The target is a PucR C-terminal helix-turn-helix domain-containing protein from Streptomyces, possibly a single domain of it: MRRAGQALRVPVRAGLGDVVPEVAEVRGSREDADLVLRVLGPEETVAAMEEVRARAVLLRLSELLGERRELAAGAWRDIMAYDAGHGTDYARTLVCWLDAGCDMARAARLLAVHPNTCRYRLRQARAQLGIDLDDPDERLVLWLQLRTLAGLRGANA

The starting binder is a 121-residue nanobody: DVQLQESGGGSVQAGGSLTLSCTASGLTFGRYITGWYRQAPGKERELIATINSRDTPAYKDSVQGRFIITRDNTGDNTKSTVTLQMNRLKPEDTAVYYCNTRRSLSRDGTWGQGTRVTVSS

A model of the two together, with the target as the first chain:
Amino acid sequence: MRRAGQALRVPVRAGLGDVVPEVAEVRGSREDADLVLRVLGPEETVAAMEEVRARAVLLRLSELLGERRELAAGAWRDIMAYDAGHGTDYARTLVCWLDAGCDMARAARLLAVHPNTCRYRLRQARAQLGIDLDDPDERLVLWLQLRTLAGLRGANA
Amino acid sequence: DVQLQESGGGSVQAGGSLTLSCTASGLTFGRYITGWYRQAPGKERELIATINSRDTPAYKDSVQGRFIITRDNTGDNTKSTVTLQMNRLKPEDTAVYYCNTRRSLSRDGTWGQGTRVTVSS
């Protein structure tokens, strides 16, 4: 249920005129309102935290992960380096598969390849990079780091 | 801390078999993955087989069907033995073989000192 009528004005990222930022009245802190403003697209209007919460959380996590070297370490760096050195597409294949809920047919559609190609690429990524995709913790951390630190999405870039 | 003992290397004629063993001790809470790597003279070290935290193997195409990786965690949560059975060996399998055991979320892990395998024609 959206809070009715108490939004004053929305920060606008439009054109030449600077605008006075307006913050939708939210039940959260000022910090929450600032986070909403940072995740809004150029033409988006007033939004409440509950409408954009997932985007806001991911933005915040991306910042925190990037600030600490230990949190930014992991398989995602090895995958990105391997792709760069060998012209492979394992990072995108992995994020598509993960965004698809580990469903091969959906992942293949996101990648615009045949499902057999997608299976082959995942098998090769496991074999070349030693990634433990059967461990739910490794899957979750890899997914998070690919989506935040690497900036990849299963939908097109 | 984690310590590894490798064994089983040596020389064999082409077509023969060898079994490598990697025993990890000092394991702590967490899930572990073990990989076998090899390095031929003048080449980069390459991963050839892994066994993950759920005992699922993965193999590089060049060894698929010839090598078998297995794990035995009998009796003691602080110790694990991973075996690489190498069959139908070819001269191109000649290399120093290394095991690496790591926690599932870590990329660094502990390396064995290496065991030499020589396959003669």

The site on the target combines helical residues, including Arg123, Arg126, Asp137, Glu138 and Val141, with an acidic loop carrying Asp132, Asp134 and Asp135. Gly74, Ala75 and Asp78 form a further patch. Numbering is sequential along each chain and follows no antibody scheme.

All structures and changes in binding described here are computed, not measured. Each candidate is built on the baseline, the best design up to that point, and compared with it.

## Candidate 1: positions 105 and 107

In CDR3, leucine 105 goes to tyrosine and arginine 107 to isoleucine. Leu105 rests on the target's Asp137, Glu138 and Val141. Arg107 lies against Gly74 and Ala75, forms a salt bridge with Asp78 and hydrogen-bonds to the Leu129 backbone.

Carrying both substitutions, the binder is predicted to bind worse than the baseline. No reliable pose emerges. Tyrosine may crowd its site, and isoleucine cannot make arginine's polar bonds, but the effects cannot be separated.

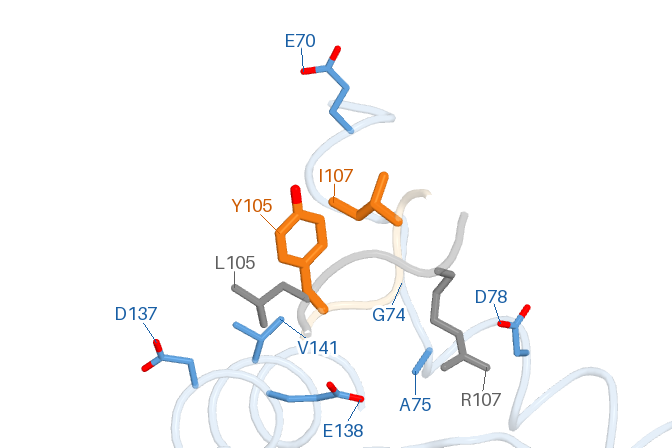
Leucine 105 to tyrosine and arginine 107 to isoleucine, overlaid on the baseline pose near Asp78, Glu138 and Val141, with old side chains gray, new ones orange and target residues blue. Only one of the repeated predictions is pictured each time, with dashes for its possible hydrogen bonds; some don't hold up in repeat predictions, and the text doesn't count them.

## Candidate 2: position 56

In CDR2, threonine 56 goes to arginine. Thr56 hydrogen-bonds to the target's Asp134.

Once arginine is introduced, the predicted verdict is improvement. Arg56 forms a salt bridge with Asp134 and lies against both it and the target's Arg126. The charge pairing and longer reach probably outweigh the nearby like charge. Arg56 joins the baseline.

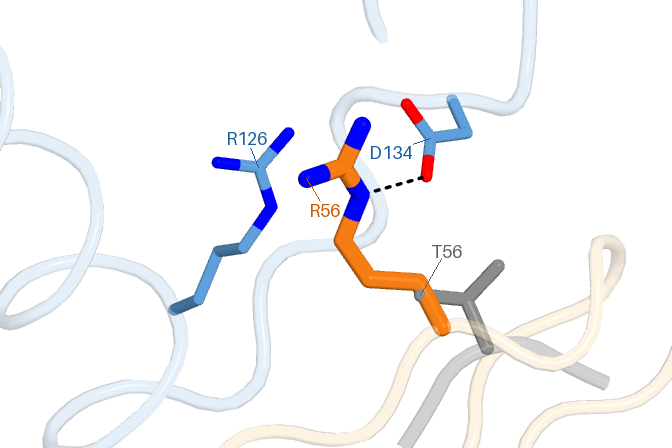
Threonine 56 to arginine, with the target's Arg126 and Asp134.

## Candidate 3: position 58

Alanine 58, also in CDR2, goes to aspartate. Ala58 touches the target's Arg126 and Ala127.

With this substitution, modelled binding gets better. Asp58 keeps only the Arg126 contact, and the binder's Arg56 stops packing against Asp134. No new salt bridge appears, but a negative charge may ease the repulsion between the two arginines. Asp58 is carried forward.

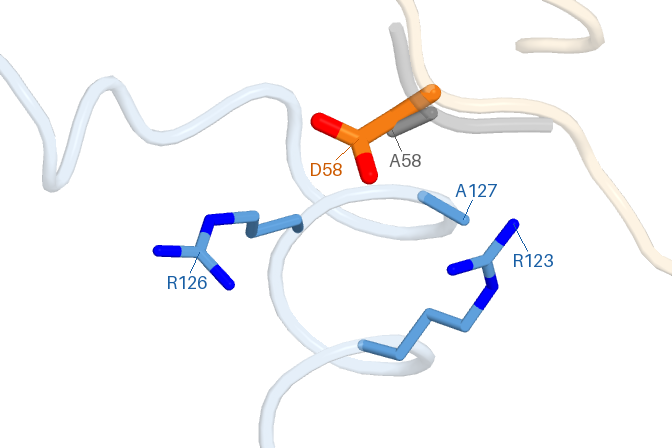
Alanine 58 to aspartate, with the target's Arg123, Arg126 and Ala127.

## Candidate 4: position 56

Arginine 56 goes to glutamine. Arg56 now lies against the target's Arg126, despite their shared charge.

The glutamine variant falls far below the baseline in predicted binding, and its placement is uncertain. Removing a like charge evidently brings no net benefit. Arginine's reach may matter, as may its charge near the binder's Asp58 and the target's acidic loop.

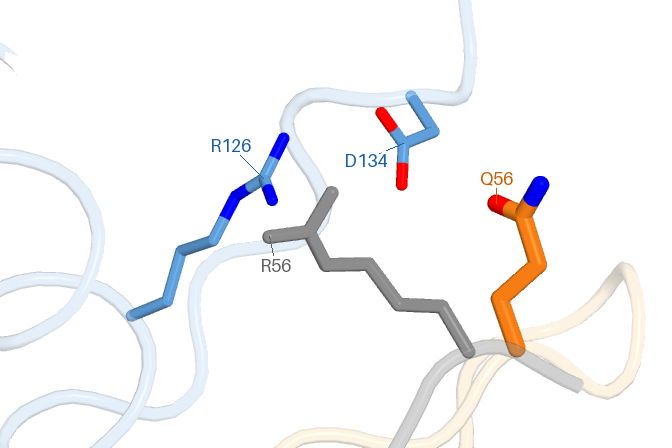
Arginine 56 to glutamine, with the target's Arg126 and Asp134.

## Candidate 5: positions 59 and 107

Tyrosine 59 in CDR2 goes to methionine, and arginine 107 to tyrosine. Tyr59 only grazes the target's Ala127, while Arg107 engages Gly74, Ala75, Asp78 and the Leu129 backbone.

So changed, the binder is expected to bind about as before. Tyr107 still covers Gly74 and Ala75 but loses the polar bonds, and the Met59 backbone hydrogen-bonds to the target's Arg123. Either a gain offsets a loss or neither matters much. The baseline stands.

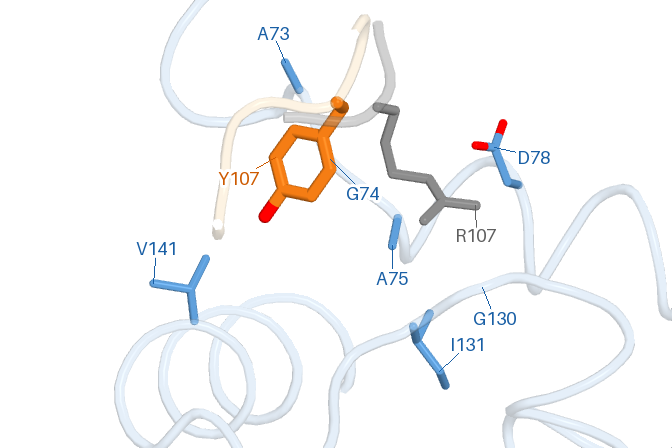
Arginine 107 to tyrosine, with target residues including Gly74, Ala75 and Asp78.

## Candidate 6: position 57

Proline 57 in CDR2 goes to glutamate. Pro57 has no lasting contact with the target.

Carrying glutamate, the binder is predicted to bind much like the baseline. Glu57 makes no lasting contact either, which probably explains the tolerance. It is not adopted.

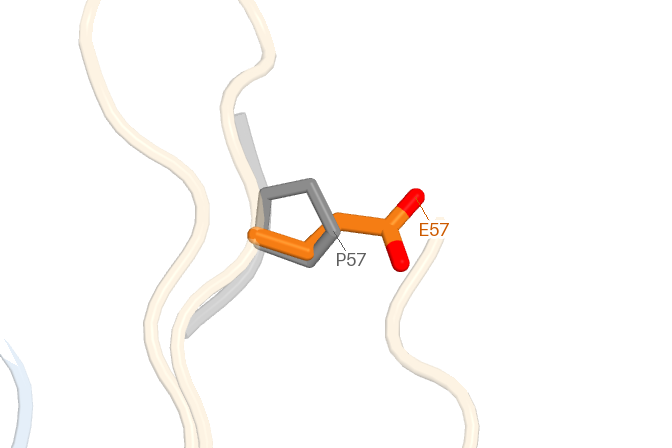
Proline 57 to glutamate, with no target residue close enough to draw.

## Candidate 7: positions 56 and 104

Arginine 56 goes to isoleucine, and serine 104 in CDR3 to tyrosine. Arg56 lies against the target's Arg126, and Ser104 hydrogen-bonds to Asp135 and Glu138.

If both are introduced, the computed result is a large impairment, with no dependable pose. Losing the long positive side chain could be responsible, as could forcing a ring into a tight polar spot.

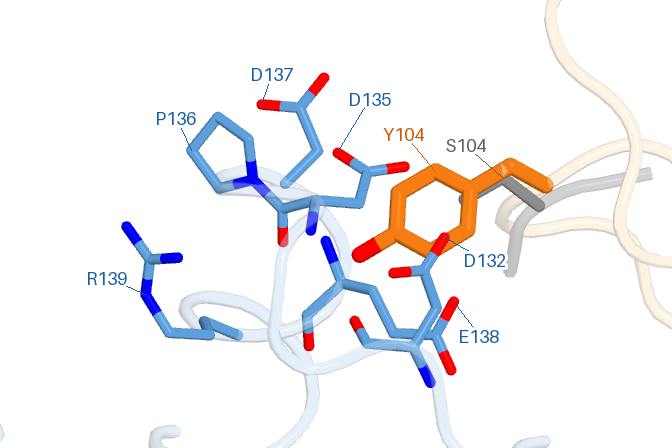
Serine 104 to tyrosine, overlaid on the baseline pose near the target's Asp135, Asp137 and Glu138.

## Candidate 8: positions 102 and 105

In CDR3, arginine 102 goes to lysine and leucine 105 to valine. Arg102 hydrogen-bonds to the target's Gly130 backbone. Leu105 rests on Asp137, Glu138 and Val141, and its backbone hydrogen-bonds to Glu138.

For this pair, predicted binding gets much worse, and no convincing complex is found. Both substitutions look conservative, but lysine lacks arginine's broad hydrogen-bonding group and valine is shorter than leucine. Either could loosen CDR3.

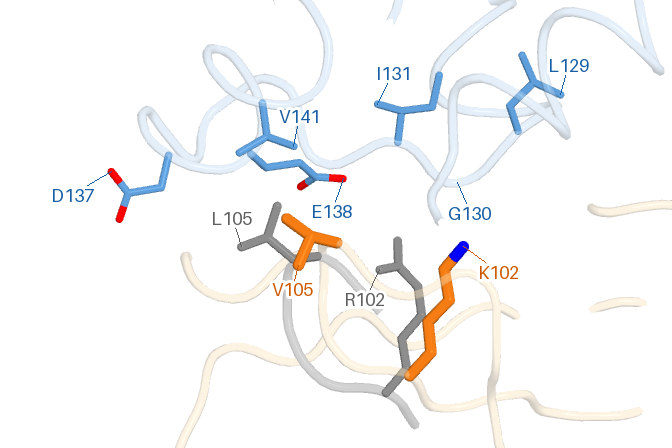
Arginine 102 to lysine and leucine 105 to valine, with target residues including Gly130, Glu138 and Val141.

## Candidate 9: positions 30 and 33

In CDR1, glycine 30 goes to aspartate and isoleucine 33 to leucine. Gly30 makes no persistent contact, while Ile33 sits against the target's Asp132.

This variant outperforms the baseline in predicted binding. Asp30 stays clear of the target and Leu33 keeps the Asp132 contact. The gain appears at the binder's Arg31, which now packs against Asp135 and adds a salt bridge to Asp137. CDR1 may be settling differently, though neither substitution can be credited alone. Both enter the baseline.

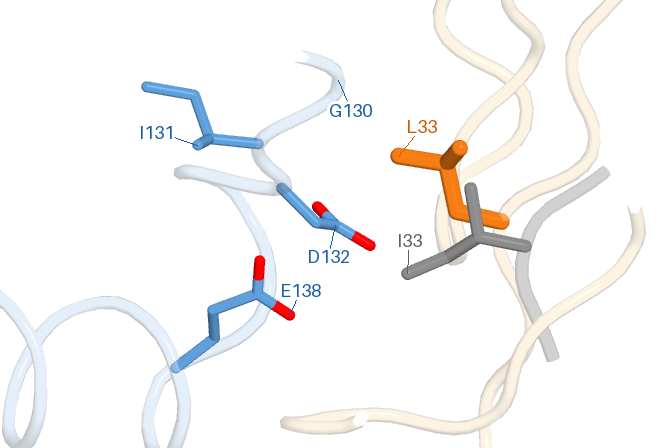
Isoleucine 33 to leucine, with the target's Gly130, Ile131, Asp132 and Glu138.

## Candidate 10: positions 56 and 105

Arginine 56 goes to lysine and leucine 105 to isoleucine. Arg56 contacts the target's Arg126, and Leu105 spans Asp137, Glu138 and Val141.

With these in place, the binder is expected to bind less readily. Lys56 leaves Arg126 and just brushes Asp134, while Ile105 loses Asp137. The binder's Asp58 gains a salt bridge to Arg126 and Leu33 reaches Ile131, but Arg31 loses its bridges to Asp135 and Asp137. Preserving charge and hydrophobicity seems insufficient when shape changes.

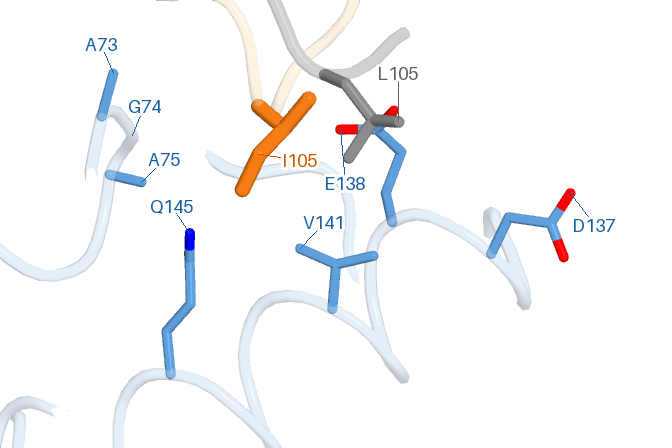
Leucine 105 to isoleucine, with target residues including Asp137, Glu138 and Val141.

## Candidate 11: position 56

Arginine 56, which packs against the target's Arg126, goes to leucine.

Carrying leucine, the binder is predicted to bind far worse than the baseline and has no well-defined pose. As with glutamine, a shorter neutral side chain appears unable to stand in for arginine.

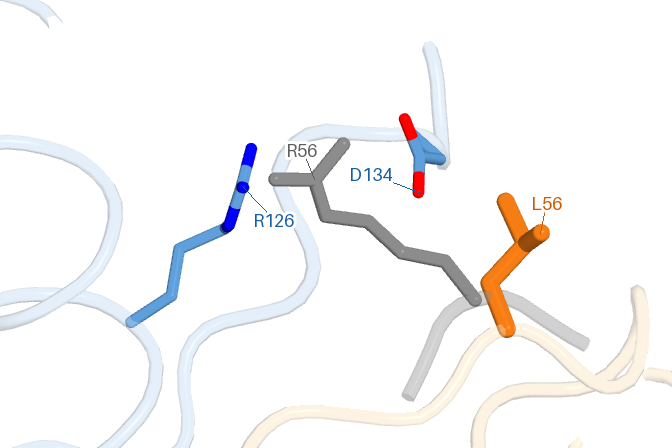
Arginine 56 to leucine, with the target's Arg126 and Asp134.

## Candidate 12: positions 104 and 105

Serine 104 goes to aspartate and leucine 105 to phenylalanine. In this baseline Ser104 hydrogen-bonds to the target's Asp135, and Leu105 covers Asp137, Glu138 and Val141.

When both are introduced, the modelled verdict is severe impairment. Asp104 makes a backbone hydrogen bond to Glu138 but puts a negative charge beside it, and Phe105 touches only Val141. The binder's Arg102 loses a salt bridge to Glu138 and Arg31 its packing on Asp135, although Leu33 gains Ile131. Repulsion and poor fit may both contribute.

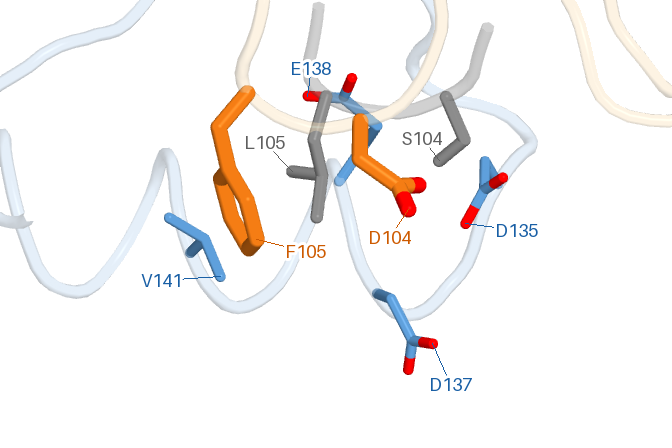
Serine 104 to aspartate and leucine 105 to phenylalanine, with the target's Asp135, Asp137, Glu138 and Val141.

## Candidate 13: position 104

Serine 104, the hydrogen-bond partner of the target's Asp135, goes to phenylalanine.

Here predicted binding gets much worse. Phe104 lies on Asp137 and Glu138 without bonding to Asp135. The binder's Leu105 loses Asp137 and Ser53 its hydrogen bonds to Asp132, while Arg54 gains one to the Asp134 backbone. A bulky nonpolar ring among carboxylates probably disturbs the fit as far away as CDR2.

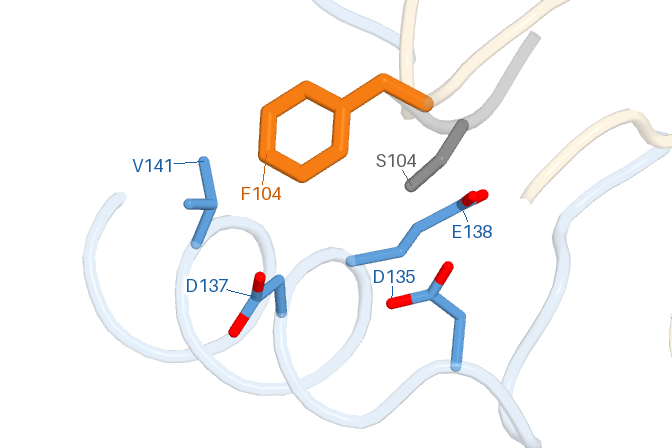
Serine 104 to phenylalanine, with the target's Asp135, Asp137, Glu138 and Val141.

## Candidate 14: position 54

Arginine 54 in CDR2 goes to leucine. Arg54 lies against the target's Asp134.

The leucine variant badly underperforms the baseline in computed binding. Leu54 hardly reaches Asp134, and the binder loses both Ser53's hydrogen bonds to Asp132 and Arg31's salt bridge to Asp135. Even without a salt bridge of its own, arginine likely helps hold the binder against the acidic loop.

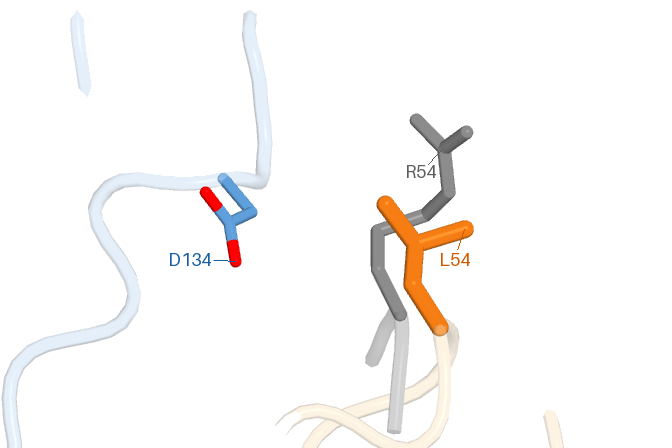
Arginine 54 to leucine, with the target's Asp134.

## Candidate 15: positions 58 and 108

Aspartate 58 goes back to alanine, and aspartate 108 in CDR3 to serine. Asp58 touches the target's Arg126, while Asp108 has no regular contact.

With this pair, the binder is expected to bind less readily. Ala58 regains Ala127 and Ser108 stays out of contact. The binder's Arg54 and Arg56 gain contacts with Asp134, but Arg31 loses Asp135 and Ser53 its backbone bond to Asp132. The outcome agrees with the earlier benefit of Asp58, though Ser108 may contribute.

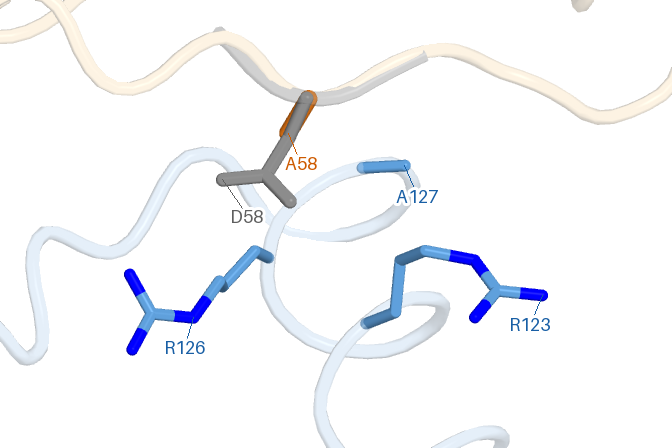
Aspartate 58 to alanine, with the target's Arg123, Arg126 and Ala127.

## The resulting design

The best design overall is candidate 9: DVQLQESGGGSVQAGGSLTLSCTASGLTFDRYLTGWYRQAPGKERELIATINSRDRPDYKDSVQGRFIITRDNTGDNTKSTVTLQMNRLKPEDTAVYYCNTRRSLSRDGTWGQGTRVTVSS

It combines glycine 30 to aspartate, isoleucine 33 to leucine, threonine 56 to arginine and alanine 58 to aspartate. Its predicted binding is far better than the starting binder's, with moderate confidence in the modelled interface.

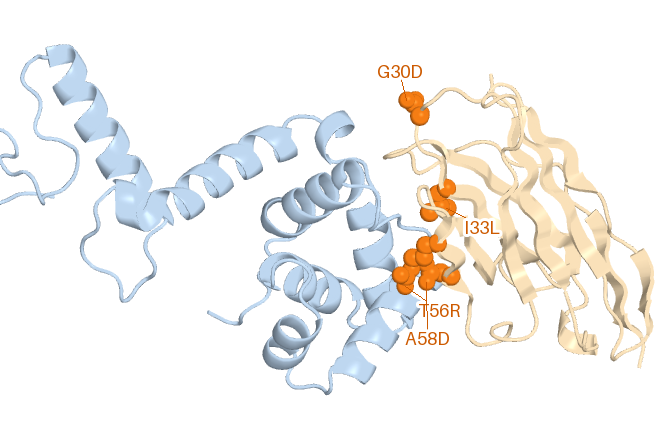
The final complex, with the target pale blue, the binder pale orange and side chains that differ from the start as orange spheres.

## What this target wants

The predictions favor positive charges and small hydrogen-bonding groups along the target's acidic stretch from Asp132 to Glu138. Binder residues Arg31, Arg54 and Arg102 supply the charge, and Asn52, Ser53 and Ser104 the hydrogen bonds. Leu33, supported only together with Asp30, rests on Asp132.

Beside the target's Arg126, they favor arginine at binder position 56 and aspartate at 58. Framework Asp61, never varied, engages the target's Tyr120, Arg123 and Gln124. Leucine remains the preferred fit at 105 against Val141, although its alternatives appear only in pairs. Arg107 pairs with the target's Asp78, but tyrosine is tolerated there alongside Met59, and position 57 accepts glutamate.

The clearest predicted penalties come from replacing Arg56 with glutamine or leucine, Arg54 with leucine, or Ser104 with phenylalanine. Paired substitutions also argue, less firmly, against negative charge at 104, lysine at 56 or 102, and aromatic or beta-branched side chains at 105.